Side-chain replacements in a minibinder against a bacterial DUF302 domain-containing protein

The site on this bacterial DUF302 domain-containing protein posed a problem of mixed chemistry. A phenylalanine lay on a helix among lysines, arginines and an aspartate, with a strand nearby, so a binder had to cover nonpolar surface while accommodating charges of both signs.

Target sequence: MSYYMSKVIQASFDKALRRVTFNLQKEGFSIVTQLDMQETFKTKLNMDFRRYLILGICNAPFTYKVLQKEAKIGLLLPCNVVVDEVSPERIEVSIVDPVAGVRAIDSPSLLGEASQIRDKLKVVLAAI

Starting 64-residue minibinder: SPEAISELLKRTLNEVIGKLSLSEIIAVLEQAVDEYERKHGLTDEDDRVVIAFVNEFFREQQQQ

Structure prediction before any mutation:
């Protein structure tokens, strides 16, 4: 089992990001952090890099529940979505599999919650 | 144009805010953008305006 789910779509980067943004919001996720790696590598290292965004997403009811059950799970939050221009007009959207995270930290009491979130993230990927 | 899509988003939101749930507002905004795209297309700059608008509106809702 992989630690992620992904889909390649044929779109400009900005169109792909628009579709990701709408579909996350439709499933109750907000984007709470954003790391622009192209800008970061140019600014910090003066190096060119492809367009690559790391989005931290949060579903507040889910996050509240899991923090009450496993206080240290904040070390694995927020869930990340990667929007990666792998080539012109080919955008790979990858989302962490929260079930893999729960298994990696050996916290089986959270498998039900993680499975519910994974199902919502699958809906997001299917819709983009 | 960025100005036209921004005006569409503002007008659409004003028509429904306070009347619809957040999930319904999202759906209405998406429908308006999709209809605009079918009629006029969207440039990369247009898409960035839409992304910024949606993120800002829903960020503000989480702070309430």
């Amino acid at each position: 089992m992989s630690y992620y789910m992904s889909k390649v779509i044929q779109a400009s980067f900005d169109k792909a990001l628009r579709r990701v943004t709408f579909n996350l919001q439709k499933e109750g996720f907000s984007i709470v952090t954003q790391l622009d790696m192209q800008e970061t590598f140019k600014t910090k290292l003066n190096m060119d890099f492809r367009r690559y965004l790391i989005l931290g997403i949060c579903n507040a009811p889910f996050t509240y529940k899991v923090l009450q059950k496993e206080a240290k799970i904040g070390l694995l939050l927020p869930c990340n979505v990667v929007v990666d221009e792998v080539s012109p007009e080919r955008i790979e959207v990858s989302i962490v599999d929260p079930v893999a995270g729960v298994r990696a930290i050996d916290s089986p009491s959270l498998l039900g919650e993680a499975s519910q979130i994974r199902d919502k993230l699958k809906v997001v990927l299917a819709a983009i | 144009s960025p100005e036209a899509i921004s005006e569409l988003l503002k007008r659409t939101l004003n028509e429904v805010i306070g009347k619809l749930s957040l999930s319904e507002i999202i759906a209405v905004l998406e429908q308006a953008v999709d209809e605009y795209e079918r009629k006029h297309g969207l440039t990369d700059e247009d898409d960035r305006v839409v992304i910024a608008f949606v993120n800002e509106f829903f960020r503000e809702q989480q702070q309430q």

The binder's second and third helices formed most of the interface. Its Ile26, Val33, Val50 and Val54 surrounded target Phe22, while its Asp34, Glu37 and Asp47 paired with target Arg18. All structures and effects on binding were computational estimates, not measurements. Each mutant was made from, and compared with, the incumbent, meaning the best design up to that point.

With E37P in place, the binder was predicted to bind far worse. Glu37, in the binder's second helix, had formed salt bridges with target Lys15 and Arg18, whereas the mutant could not be placed reliably on the target. Proline removes both the charge and a backbone hydrogen-bond donor, so lost pairing and a disturbed helix were both plausible causes.

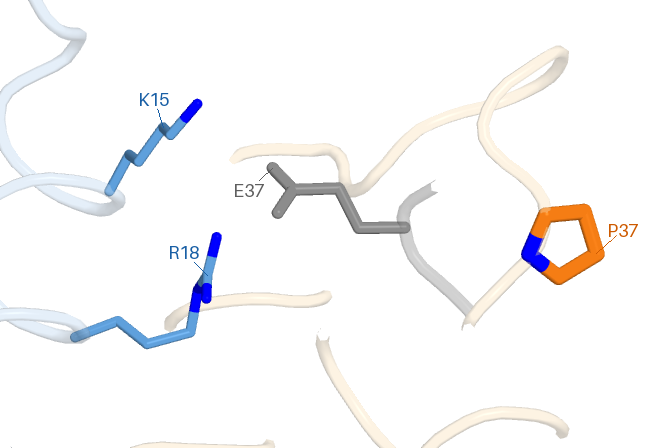
E37P laid onto the earlier design's pose, with the old side chain in gray, the new one in orange, and target Lys15 and Arg18 in blue. In every panel, a dashed line is a polar contact in that particular model; the discussion ignores those that don't recur across predictions.

Predicted affinity for the E30Q mutant went up, and it became the incumbent. In the second helix, Gln30 still rested against target Phe22 but exchanged a salt bridge to target Lys26 for a hydrogen bond. Binder Phe58 gained contact with target Phe29 and Ser30, while binder Val54 and Gln62 parted from target Thr21 and Ser30, respectively. A neutral amide may have been easier to bury beside an aromatic ring than a carboxylate.

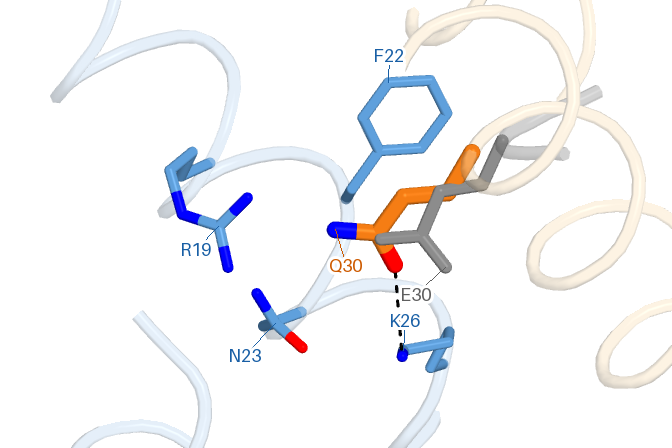
E30Q beside target Arg19, Phe22, Asn23 and Lys26.

Given A27Y, D47Y and I51M together, modelled binding dropped sharply, and no dependable complex emerged. Binder Ala27 had only grazed target Lys26, but in the third helix Asp47 had engaged target Asp14, Lys15 and Arg18, and Ile51 had lain against target Leu17 and Arg18. The new side chains may have fitted poorly, although no single replacement could be blamed.

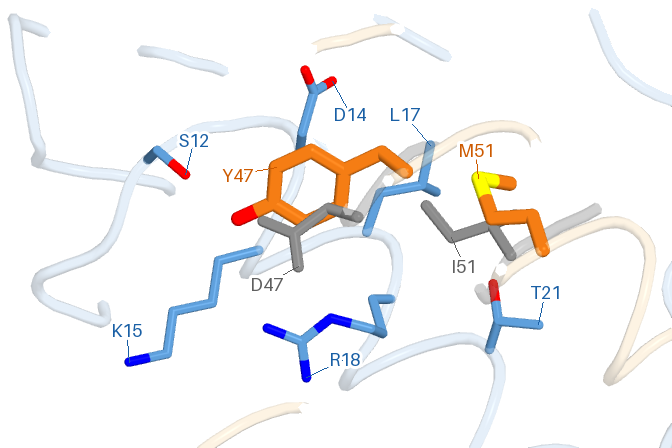
D47Y and I51M with target Ser12, Asp14, Lys15, Leu17, Arg18 and Thr21.

Carrying V33Q, the binder was expected to bind much more weakly. Gln33 kept the valine's contacts with target Arg18 and Phe22 and added a hydrogen bond to that arginine, but neighbouring binder Asp34 lost its salt bridge to it. The longer side chain probably suited this central position poorly, despite the added bond.

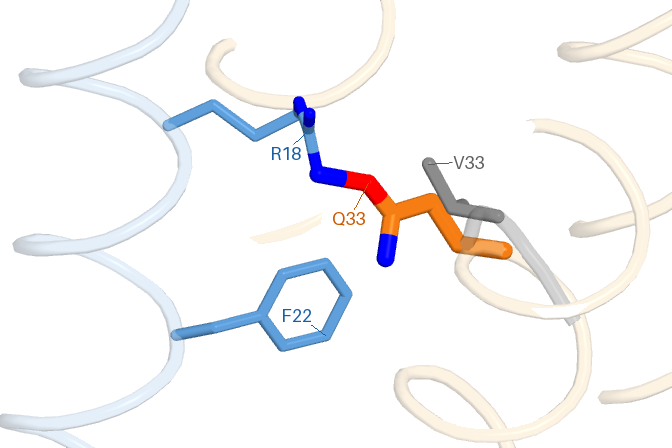
V33Q with target Arg18 and Phe22.

Computed affinity for the F58L mutant went down steeply. From the third helix, Phe58 had spanned target Gln25, Phe29 and Ser30, whereas leucine reached only Gln25. Binder Asn55 also lost its hydrogen bond to that glutamine, and binder Ile26 its contact with target Lys26. Losing the reach toward the target's strand likely contributed.

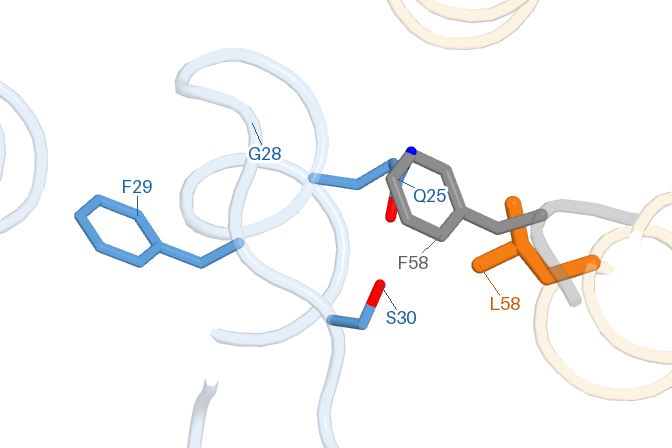
F58L near target Gln25, Gly28, Phe29 and Ser30.

Predicted binding fell greatly with L29Q, Q30R and L42F combined, and the mutant's position on the target was uncertain. Binder Leu29 and Gln30 had both bordered target Phe22, while Leu42, in a loop, had only brushed target Arg18. Less nonpolar cover for the ring, or a positive charge near target Lys26, could have been responsible, but the effects were not separable.

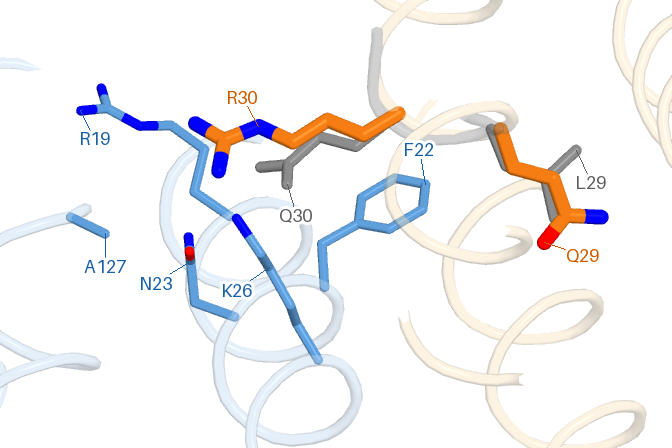
Q30R and L29Q with target Arg19, Phe22, Asn23, Lys26 and Ala127.

With D34E, the binder was predicted to bind about as well as before, and the incumbent was kept. Asp34 had formed salt bridges from the second helix to target Arg18 and Arg19, while the longer glutamate made only marginal contact with Arg18. Those particular pairings therefore seemed dispensable.

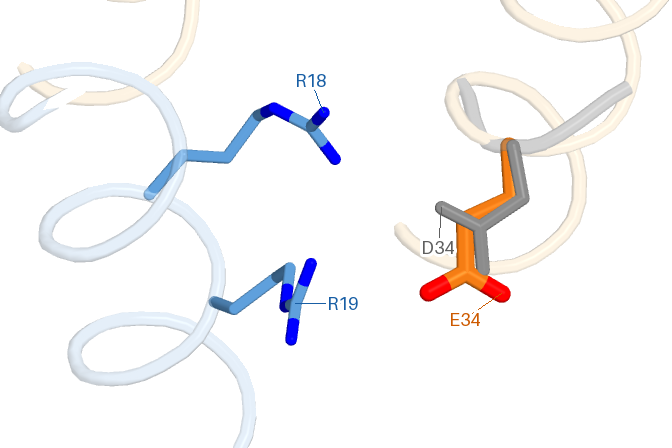
D34E beside target Arg18 and Arg19.

Predicted affinity for the D34S mutant went far down. Serine gave up the same salt bridges and had no persistent contact with the target. Because glutamate had been tolerated, the likelier requirement was a negative charge near the target's arginines, which can attract them even without close pairing. Serine's weak preference for helices may also have mattered.

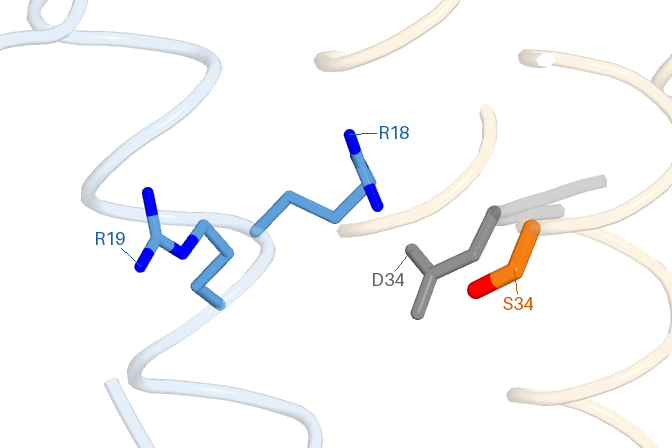
D34S beside target Arg18 and Arg19.

Given A27Q, Q30L and D47N, computed binding dropped markedly. Binder Gln27 gained a hydrogen bond to target Lys26, while Leu30 lost that bond and stayed against target Phe22. Binder Asn47 replaced the salt bridge to target Arg18 with a hydrogen bond and no longer bonded to the backbone of target Lys15. These exchanges did not reveal which replacement was costly.

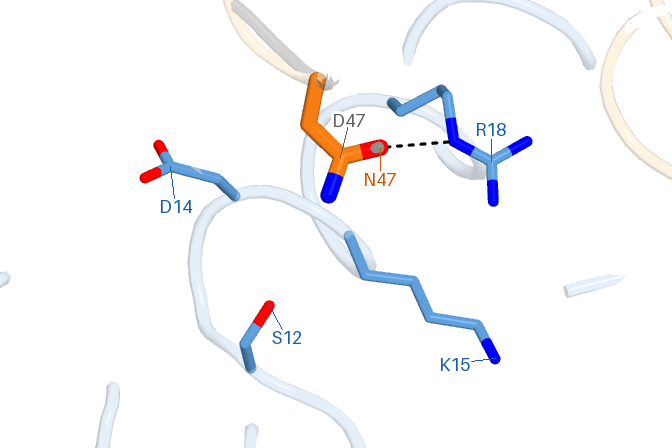
D47N among target Ser12, Asp14, Lys15 and Arg18.

With R48E in place, the binder was expected to bind worse. Arg48, in the third helix, had lain against target Asp14 and formed a salt bridge with it. Glutamate put a negative charge beside that aspartate, presumably turning attraction into repulsion.

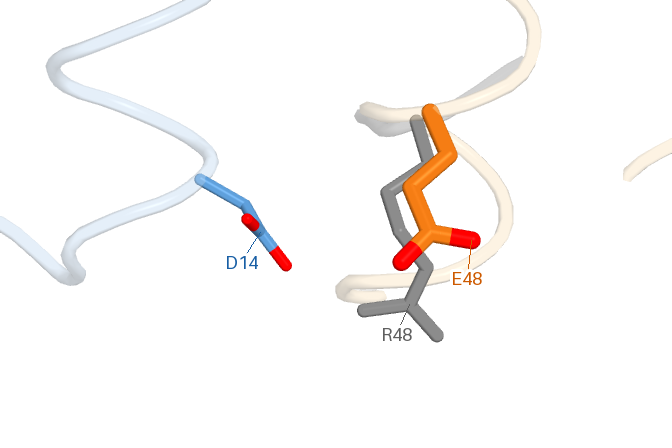
R48E next to target Asp14.

Modelled affinity for the V54A mutant went up, and this replacement joined E30Q in the incumbent. Ala54, in the third helix, kept contact with target Phe22, and its backbone formed a hydrogen bond to target Gln25. Binder Ile26, Glu37 and Phe58 gained close contact with target Phe22, Lys15 and Gly28, respectively. Exchanging a beta-branched residue for a better helix former may have let the binder settle more favorably.

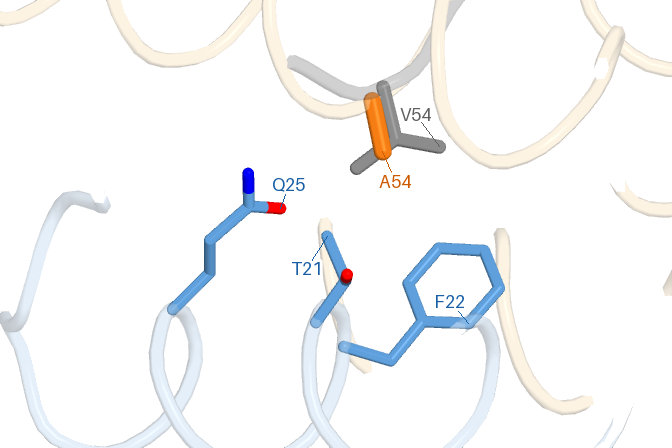
V54A with target Thr21, Phe22 and Gln25.

Predicted binding dropped heavily when S23E, A54N and F58N were combined. Binder position 23 remained at the fringe of target Lys26, and Asn54 preserved the alanine's contacts. Asn58 kept target Gln25 and Ser30 but lost Gly28 and Phe29. Among other losses, binder Ile26 left target Phe22, and binder Asp34 left target Arg19. Thinner nonpolar packing was a possible cause, with no one replacement singled out.

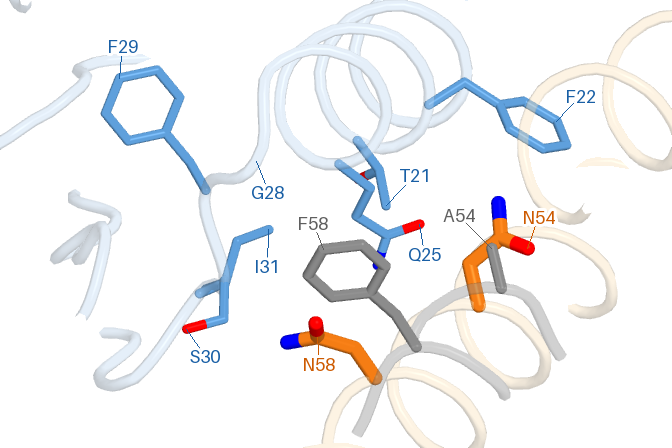
F58N and A54N with target Thr21, Phe22, Gln25, Gly28, Phe29, Ser30 and Ile31.

With A54S alone, the binder was predicted to bind far worse, and no trustworthy arrangement of the complex was obtained. Ala54 had touched target Phe22, so the added hydroxyl may have been costly to bury against the ring, or serine may have weakened the helix.

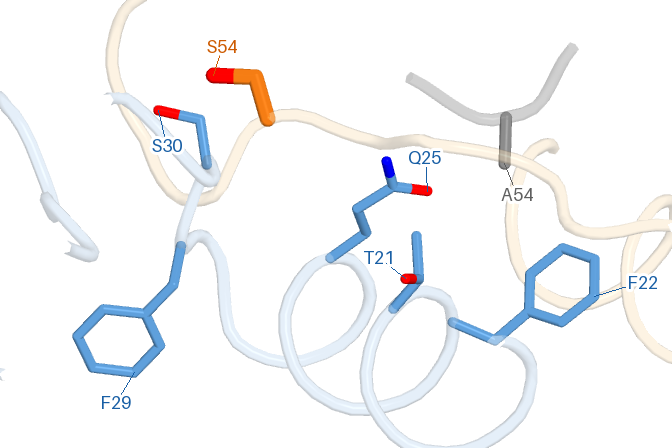
A54S laid onto the earlier design's pose, with target Thr21, Phe22, Gln25, Phe29 and Ser30.

Computed affinity for the I51L mutant went down sharply. Ile51 had fitted against target Leu17 and Arg18, but its isomer left the binding mode unresolved. Since size and hydrophobicity were nearly unchanged, this position appeared sensitive to where the side chain branched.

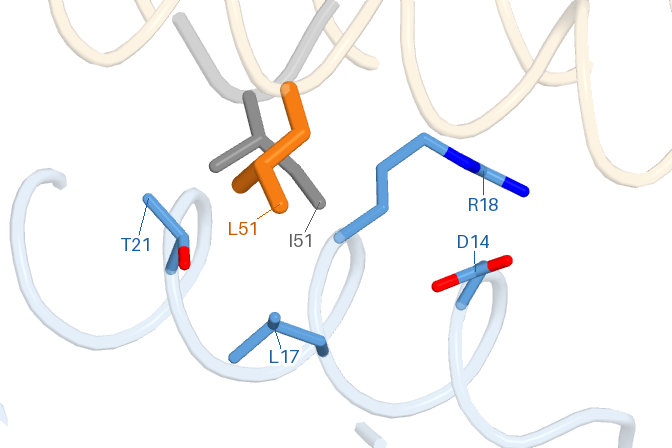
I51L with target Asp14, Leu17, Arg18 and Thr21.

Given E3P, modelled binding stayed about level, and the replacement was not retained. Neither residue made lasting contact with the target. Position 3 lay at the start of the binder's first helix, where proline is generally easier to accommodate than it is deeper in a helix.

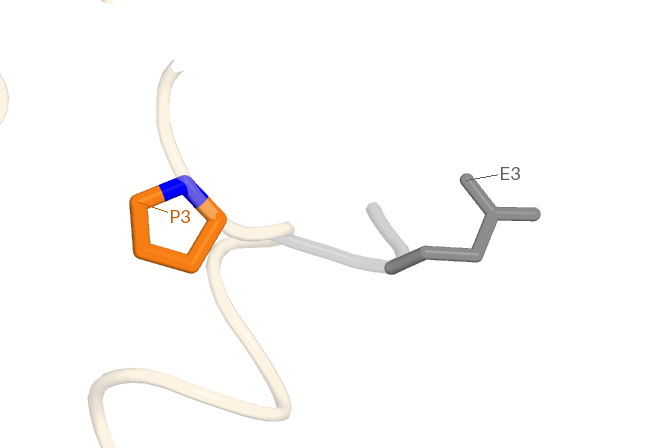
E3P with the old binder laid onto the new pose and no target residue near enough to draw.

Carrying R48Y, the binder was expected to bind much worse. Tyrosine lost the salt bridge to target Asp14 and found no stable partner, and binder Asp34 also lost its pairing with target Arg19. Together with R48E, this suggested a preference for positive charge here, although the contacts did not clearly explain why tyrosine cost more than charge reversal.

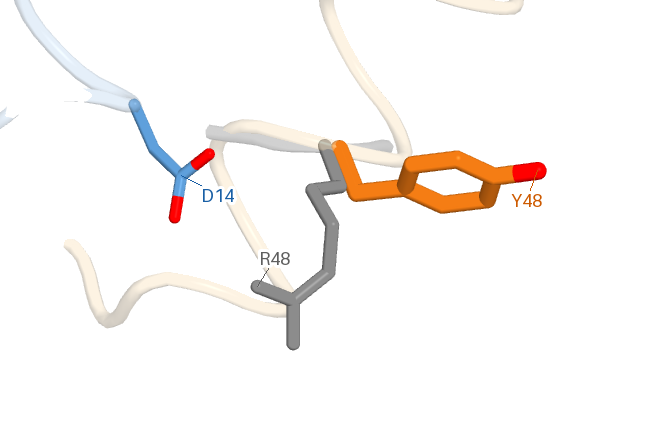
R48Y next to target Asp14.

Predicted affinity for the mutant combining I26Y, A54L and F58D stayed about the same, leaving the incumbent in place. Binder Tyr26 kept target Gln25 and Lys26 but lost Phe22, and Leu54 added target Thr21 to the alanine's contacts. Asp58 traded the phenylalanine's broad coverage for a hydrogen-bonded contact with target Ser30. Gains and losses may have cancelled.

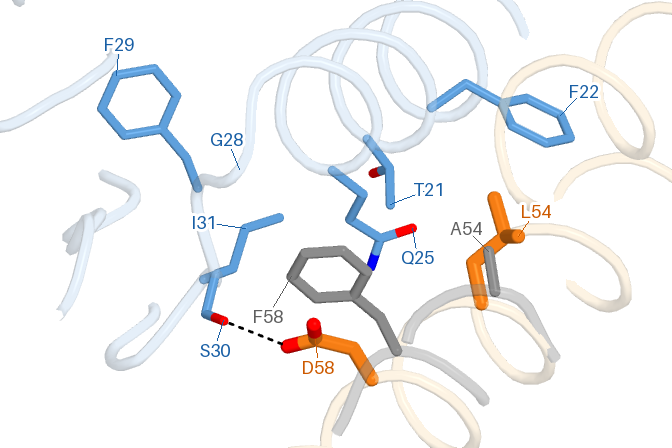
F58D and A54L with target Thr21, Phe22, Gln25, Gly28, Phe29, Ser30 and Ile31.

Given D47N, A54L and F58D, predicted binding rose, and all three entered the incumbent. Binder Asn47 stayed against target Asp14 and Lys15 and held Arg18 by a hydrogen bond instead of a salt bridge. Leu54 again reached target Thr21, Asp58 touched target Gln25, and both Asp58 and binder Gln62 hydrogen-bonded to target Ser30, although binder Gln30 lost its bond to target Lys26. This mutant differed from the preceding one in keeping Ile26 and in carrying Asn47, so either could have made the difference. D47N had also appeared in a mutant predicted to be far weaker, and its own contribution remained unknown.

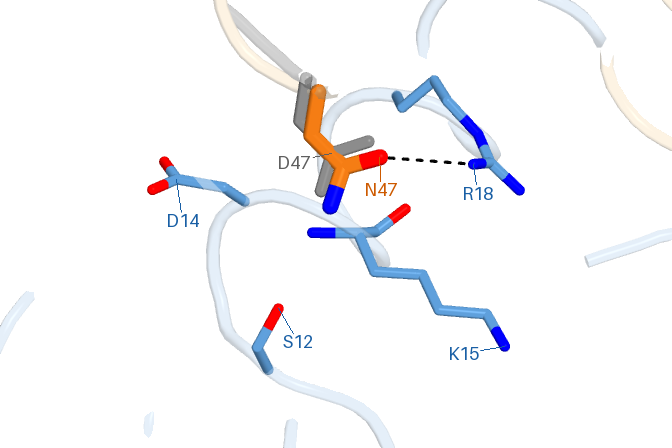
D47N with target Ser12, Asp14, Lys15 and Arg18.

With V33T in place, the binder was predicted to bind about equally well, and valine was kept. Threonine preserved the contacts with target Arg18 and Phe22, and binder Gln30 regained its hydrogen bond to target Lys26. Set beside V33Q, this implied that a compact, branched shape mattered more here than strict hydrophobicity.

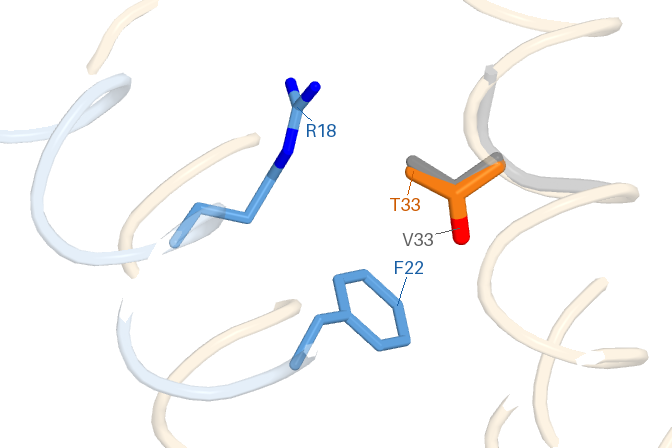
V33T with target Arg18 and Phe22.

The best design overall differed from the start by E30Q, D47N, V54L and F58D. It was predicted to bind far better than the starting binder, and its interface was modelled with confidence.

Final sequence: SPEAISELLKRTLNEVIGKLSLSEIIAVLQQAVDEYERKHGLTDEDNRVVIAFLNEFDREQQQQ

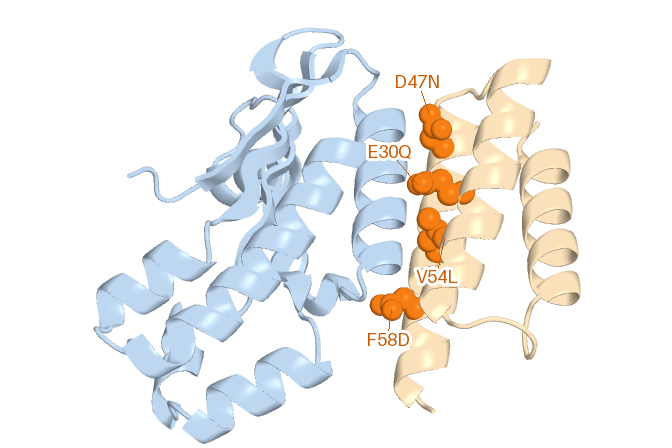
The whole final complex, with the target in pale blue, the binder in pale orange, and side chains that differ from the start as orange spheres.

Overall, the predictions favored a largely nonpolar binder surface over target Phe22 and the adjoining Leu17, Arg18 and Thr21, supplied by binder Ile26, Leu29, Val33, Val50, Ile51 and Leu54. Within it, position 33 suited a small beta-branched residue and position 51 preferred isoleucine to leucine. Position 54 suited a nonpolar helix former, either alanine or, alongside other replacements, leucine. At position 30, neutral glutamine was preferred to glutamate.

Around this core, the predictions favored complementary charge: an acid at binder position 34 near target Arg18 and Arg19, binder Glu37 facing target Lys15 and Arg18, and binder Arg48 facing target Asp14. Binder position 47 engaged target Arg18 through aspartate or, in the final combination, asparagine. Position 58 reached target Ser30 through phenylalanine or, together with Leu54, a hydrogen-bonding aspartate. The single replacements to avoid, on these predictions, were proline at 37, glutamine at 33, serine at 34 or 54, leucine at 51 or 58, and glutamate or tyrosine at 48.